Swapping side chains on a minibinder for a response regulator

The target is a response regulator transcription factor from Pseudomonadota, possibly just one domain of it.

Target sequence: MCDPSLSPCLIGIVDDERAVRRGLSNLLKSAGYRTECFASGEALLESGPREGIAILILDIKLGGLDGFEVQRRLADSGTCMPVIFVSSYGDEAVRKRAMDAGAFAFRSKPIDVDALLDDIETILEARRSAG

Starting minibinder: MSSRGWTLEVTKDEDDDTTYVTLYYKDKILLWLVIADDDAALFEREPDGKLVIKGVYDNPDEAIRSALREAIRLMRRLRR

Backbone model:
Amino acid sequence: MCDPSLSPCLIGIVDDERAVRRGLSNLLKSAGYRTECFASGEALLESGPREGIAILILDIKLGGLDGFEVQRRLADSGTCMPVIFVSSYGDEAVRKRAMDAGAFAFRSKPIDVDALLDDIETILEARRSAG
Amino acid sequence: MSSRGWTLEVTKDEDDDTTYVTLYYKDKILLWLVIADDDAALFEREPDGKLVIKGVYDNPDEAIRSALREAIRLMRRLRR
Repeated sequence: MCDPSLSPCLIGIVDDERAVRRGLSNLLKSAGYRTECFASGEALLESGPREGIAILILDIKLGGLDGFEVQRRLADSGTCMPVIFVSSYGDEAVRKRAMDAGAFAFRSKPIDVDALLDDIETILEARRSAG
Repeated sequence: MSSRGWTLEVTKDEDDDTTYVTLYYKDKILLWLVIADDDAALFEREPDGKLVIKGVYDNPDEAIRSALREAIRLMRRLRR
């Protein structure tokens, strides 16, 4: 039997700025989630089984593989978790590319933390309804 | 009305050595500075009540100076 719903959901965070990553992790933990943080897309892709990550917060601008490439490689490997992109690039073309790639949401900087939390709750409510 | 309502809290996460500096007004977070080694991020509560990441720094001294500047601005605004 899989663990019951009492286990906190695991949120993945990929951002190359350490203080942002740690701040978001702290906020999500305070909201009742577990977090796993990655400083790069490569670190995420090399981390072994990713089936435990329920939702991925993914920065587009990364020092190595960018967030679009990370998402594509996850999809090619059969990984299906919802992705919320975060970006310094606020133009509509970047947002459209993210949404066309299947992202749940696109959030531009400066990051509205409350909107991120709302996205997560929306994803999780949809799972409970489907389930 | 002078000093009342303001609280400054400094905490440190023992697991990853992150320092949090939080400025509260009447029990609400107005500024939240996250110092992670030599990186930092400044969170600020916007007038509409939303908490946003306002600045990212690769130098904690710059982040502290920016947080102090913002704290003075907020304290001046809220004293009215």

Every structure and every change in binding described here is predicted, and none has been measured.

In round 1, Y20H/A36M/D38E/I53E is predicted to be very unfavorable for binding. The variant cannot be placed reliably on the target, leaving only the old contacts as clues. The binder's Ile53 rests against the target's Val20 and Ile111, a greasy spot that probably resists glutamate. Methionine may also crowd the space Ala36 fills, but no single swap can be blamed. The starting design remains the baseline.

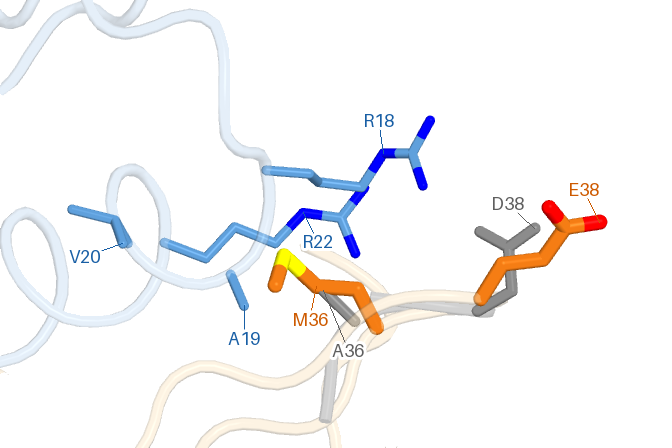
A36M and D38E overlaid on the earlier pose near target Arg18, Ala19 and Arg22, with old side chains gray, new ones orange and target residues blue. Only one of the repeated predictions is pictured each time, with dashes for its possible hydrogen bonds; the text counts only contacts that most of the models share.

Round 2 evaluates D16E/W32Q/D39R/I53L, and the result is a tighter predicted binder than the baseline. The binder's Glu16 forms a salt bridge with target Arg18, while the charge reversal at position 39 trades a bridge to Arg18 for one to target Glu17. Where tryptophan only packed, Gln32 hydrogen bonds to the target's Asn26 and Gly23 backbone, still touching Leu27. Leu53 keeps the contacts isoleucine had.

Elsewhere, the binder's Arg45 gains a salt bridge to target Asp114, and its Asp38 loses one to target Arg18. Better polar pairing plausibly explains the gain, though the credit cannot be divided. All four swaps enter the baseline.

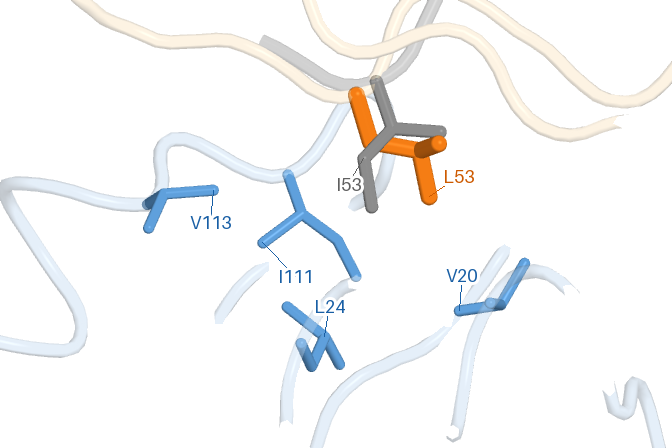
I53L beside target Val20, Leu24, Ile111 and Val113.

Judged against this baseline, round 3's Y20T/V52A variant has a looser predicted hold. The binder's Tyr20 lies against target Arg22 and Asn26, and its Val52 against target Pro110. Their smaller replacements hardly reach the target, so lost packing is the likely cost, and neither is kept.

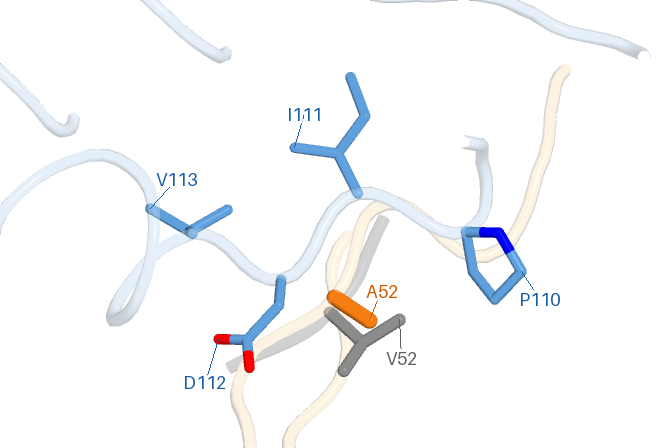
V52A alongside the target stretch from Pro110 to Val113.

In round 4, the modelled grip of the Y20T/R39I/V52E/L53Y variant loosens sharply, and no dependable pose emerges. Ile39 cannot keep the binder's salt bridge to target Glu17, and tyrosine may be too bulky for Leu53's place against target Val20 and Ile111. Any of the four could contribute, and all are dropped.

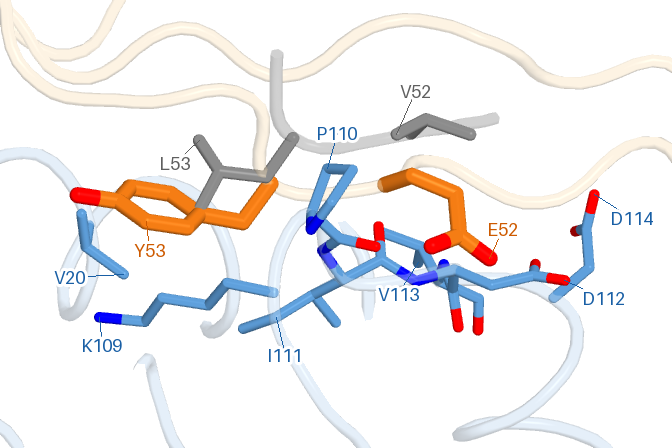
L53Y and V52E superimposed on the earlier pose, with target Val20 and Lys109 through Asp114.

Round 5's Q32L/F43Q is computed to be strongly unfavorable, and the bound arrangement becomes uncertain. In the baseline, the binder's Phe43 covers the target's Gly23, Leu24, Leu27 and Val113, while its Gln32 supplies hydrogen bonds. The pair puts a polar group on a hydrophobic patch and a hydrocarbon beside polar partners, and either mismatch could be responsible.

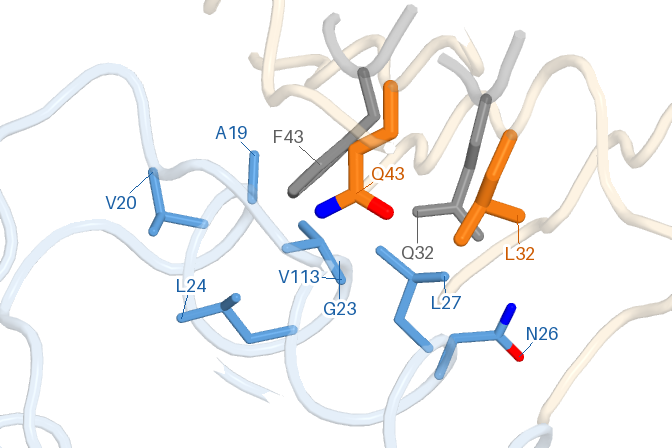
F43Q and Q32L with target Gly23, Leu24, Asn26, Leu27 and Val113.

E16N/Y20M/A36D/V52L comes up in round 6 and is expected to bind more loosely than the baseline. Binder position 16 gives up its salt bridge to target Arg18, and positions 16 and 20 both stop packing against target Arg22. New salt bridges run from the binder's Asp36 to Arg18 and from its Asp13 to Arg22, but apparently they do not repay the losses.

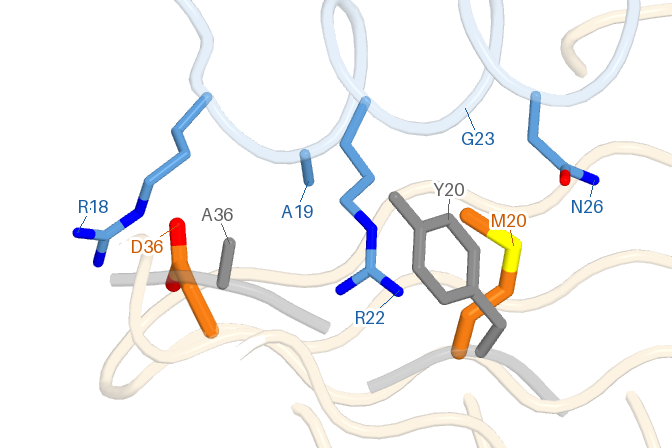
Y20M and A36D near target Arg18, Ala19, Arg22 and Asn26.

In round 7, the V34M/R39Y/G49K/K50H variant's predicted hold is far looser than the baseline's. The binder's Val34 sits against the target's small Ala19 and Gly23, where methionine may not fit, and Tyr39 has no charge to offer target Glu17. Without a trustworthy pose, these remain guesses.

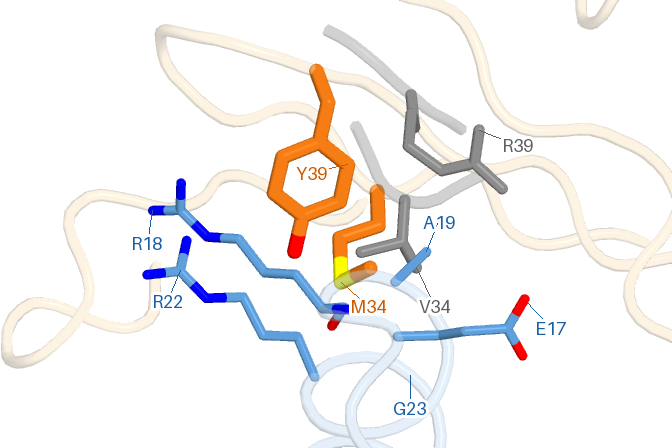
V34M and R39Y with target Glu17, Ala19, Arg22 and Gly23.

With Q32N/R39Q/V52I/L53I in round 8, the computed grip neither tightens nor loosens appreciably. The shorter Asn32 loses the binder's hydrogen bonds to target Gly23 and Asn26. Gln39 gives up the salt bridge to target Glu17 but hydrogen bonds to the backbone of neighboring Arg18 and Ala19, and the binder's Asp38 takes over from its Glu16 in pairing with Arg18. Gains and losses seem to cancel, and the baseline stays.

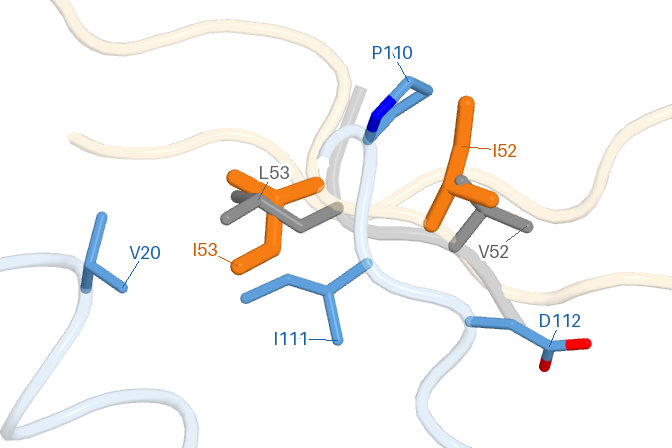
L53I and V52I beside target Val20, Pro110, Ile111 and Asp112.

In round 9, A36E/D37N/A41G/R45H is predicted to be highly unfavorable, with no reliable complex. The swaps remove the charges that pair binder Asp37 with target Arg18 and binder Arg45 with target Asp114. Glycine also deletes the methyl group that Ala41 sets against target Ala19 and Val20, and may destabilize its strand. These effects cannot be separated here.

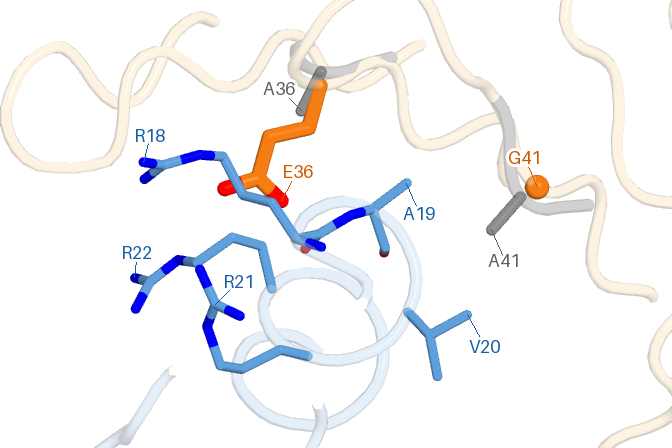
A36E and A41G mapped onto the earlier pose, next to target Arg18 through Arg22.

Round 10 tests K50H alone, and the result is modelled as a tighter binder than the baseline. The binder's Lys50 only leans on target Asp112, whereas histidine hydrogen bonds to it and also contacts target Asp114. Binder Val52 gains a contact with Asp112 too. The compact ring seems to place a polar group better than flexible lysine does. K50H is carried forward, and it was probably not the trouble in round 7.

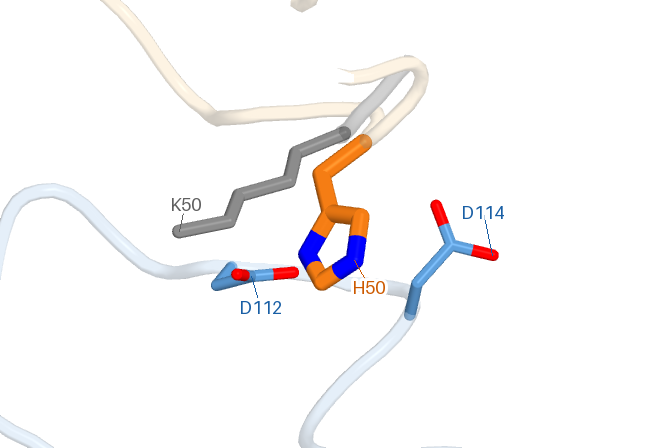
K50H with target Asp112 and Asp114.

Against the updated baseline, the H50E/R79S variant of round 11 has a looser predicted hold. Glu50 loses the hydrogen bond and brings a negative charge close to the target's Asp112 and Asp114. Binder position 79 makes no lasting contact with the target before or after, so repulsion at position 50 is the likelier cause.

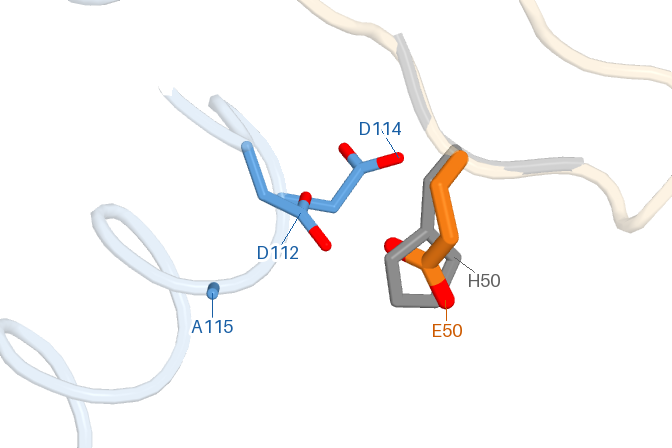
H50E near target Asp112, Asp114 and Ala115.

In round 12, the predicted grip of the R39Y variant loosens drastically, leaving no credible pose. The binder's Arg39 pairs with target Glu17, but losing that bridge is probably not the whole story, since designs with aspartate or glutamine here still dock. A rigid aromatic ring may simply fit this polar site poorly.

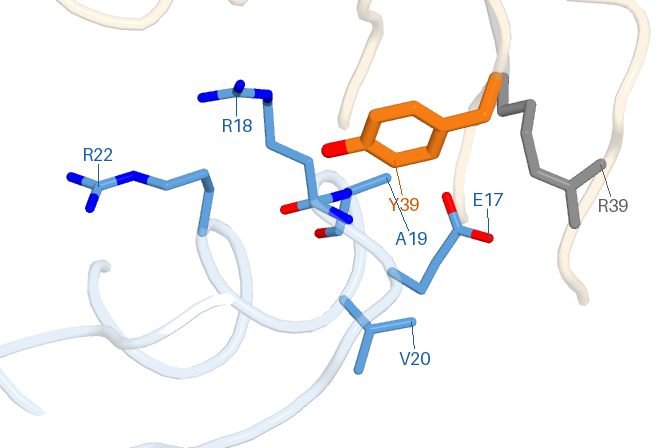
R39Y placed on the earlier pose, by target Glu17, Arg18 and Ala19.

Round 13's L53D is computed to be very unfavorable, and the binder finds no convincing position. Leucine and isoleucine both nestle against target Val20 and Ile111. Aspartate would sacrifice that hydrophobic contact and bury a charge, which supports the suspicion about I53E in round 1.

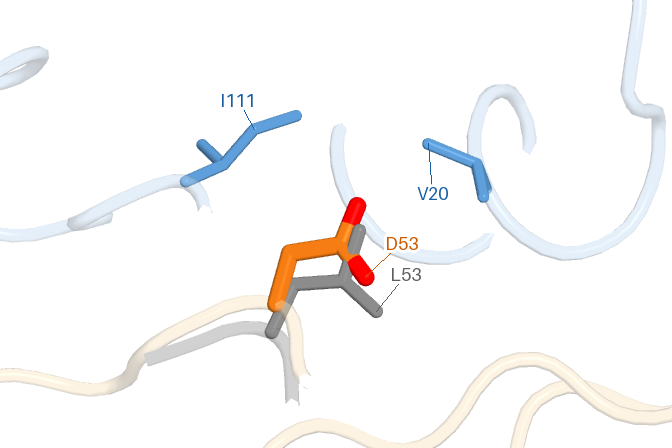
L53D overlaid on the earlier pose, with target Val20 and Ile111.

Round 14 brings Y20T/D37V/L51Y/L53R, expected to be a far looser binder than the baseline. Its placement is uncertain, but binder position 53 again receives a charge, and Val37 cannot form a salt bridge with target Arg18. Replacing the binder's Leu51 may also disturb its packing against target Leu27 and its backbone hydrogen bond with target Val113.

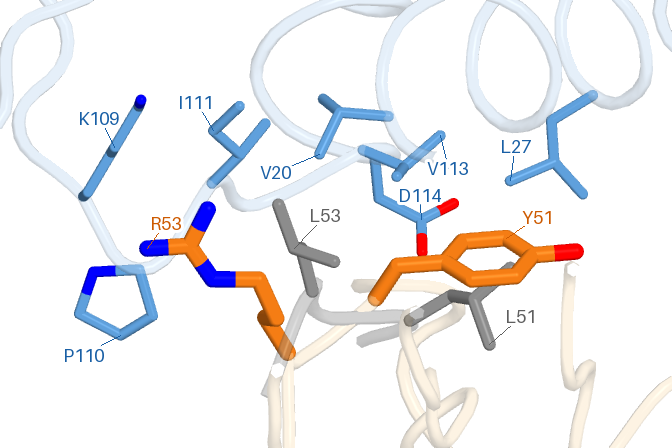
L51Y and L53R set into the earlier pose, near target Val20, Leu27, Ile111 and Val113.

Compared with the baseline, round 15's R39N/R45H variant has a much looser modelled hold. Both binder arginines pair with target acids, Arg39 with Glu17 and Arg45 with Asp114. Giving up the two bridges together may be why no clear binding mode remains.

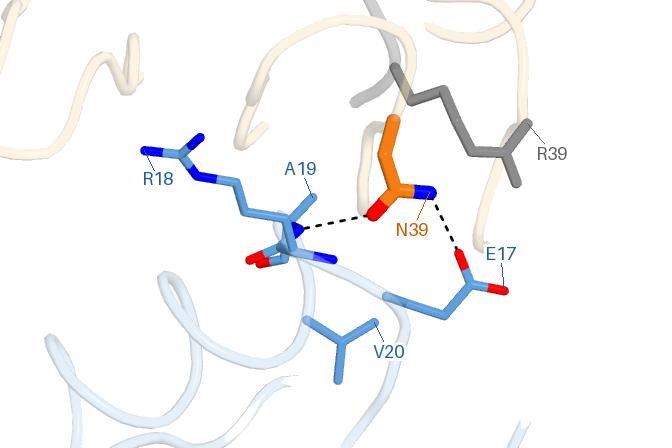
R39N beside target Glu17, Arg18, Ala19 and Val20.

In round 16, the computed grip of the R45V/G49K variant loosens greatly, and its pose is unreliable. Valine cannot bridge to target Asp114, and lysine evidently does not compensate. The binder's Gly49 only grazes that aspartate, but glycine may permit a backbone shape that lysine resists, so either swap could matter.

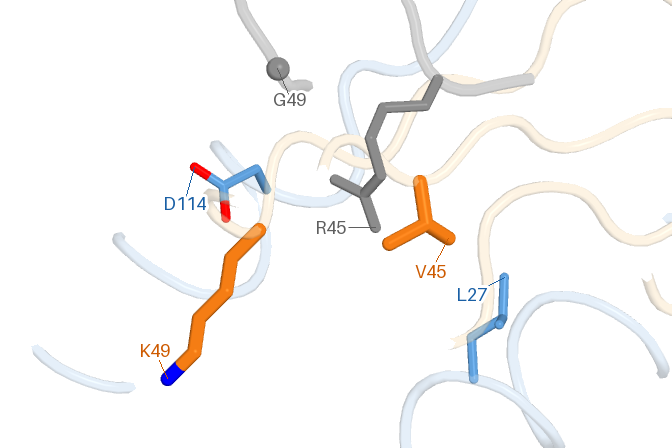
R45V and G49K with target Leu27 and Asp114.

In round 17, V34T/A36V is predicted to be favorable for binding. The binder's Thr34 keeps valine's contacts with target Ala19 and Gly23 and adds Arg22, while Val36 offers more bulk to target Arg18 and Ala19. Nearby, binder Glu16 gains a backbone hydrogen bond to Arg18 and binder Tyr20 bonds to the backbone of Arg22, although some packing against both arginines is lost. A snugger fit along this helix may explain the gain, and both swaps are kept.

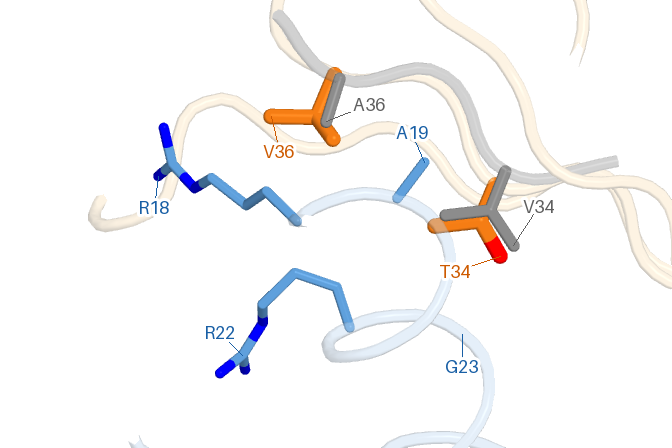
V34T and A36V against target Arg18, Ala19, Arg22 and Gly23.

The best design overall carries D16E/W32Q/V34T/A36V/D39R/K50H/I53L. It has a confidently modelled interface and is predicted to bind far better than the start.

Final sequence: MSSRGWTLEVTKDEDEDTTYVTLYYKDKILLQLTIVDDRAALFEREPDGHLVLKGVYDNPDEAIRSALREAIRLMRRLRR

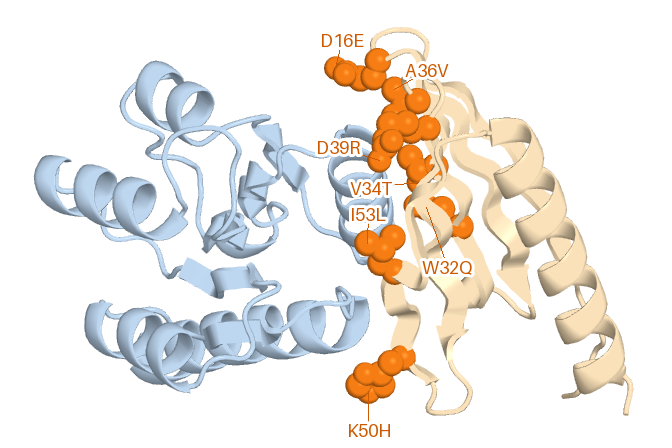
The whole final complex, with the target pale blue, the binder pale orange and side chains that differ from the start as orange spheres.

For this target, the predictions favor a hydrophobic center, with binder Phe43 over target Leu27 and Val113, and leucine or isoleucine at binder position 53 against target Val20 and Ile111. Backbone hydrogen bonds from binder positions 51 and 53 fasten that strand to Val113 and Ile111. Along the target helix, the preferred design uses compact side chains at binder positions 34, 36 and 41, with the longer Tyr20 and Gln32 reaching hydrogen bond partners.

Around the rim, the predictions favor matched polar groups: binder Glu16 and Asp37 for target Arg18, binder Arg39 for target Glu17, and binder Arg45 and His50 for target Asp114 and Asp112. The clearest things to avoid are aspartate at position 53 and tyrosine at 39. Combined swaps also argue, less directly, against other charges at 53, an acid at 50, a polar residue at 43, shrinking Tyr20 and removing Arg45.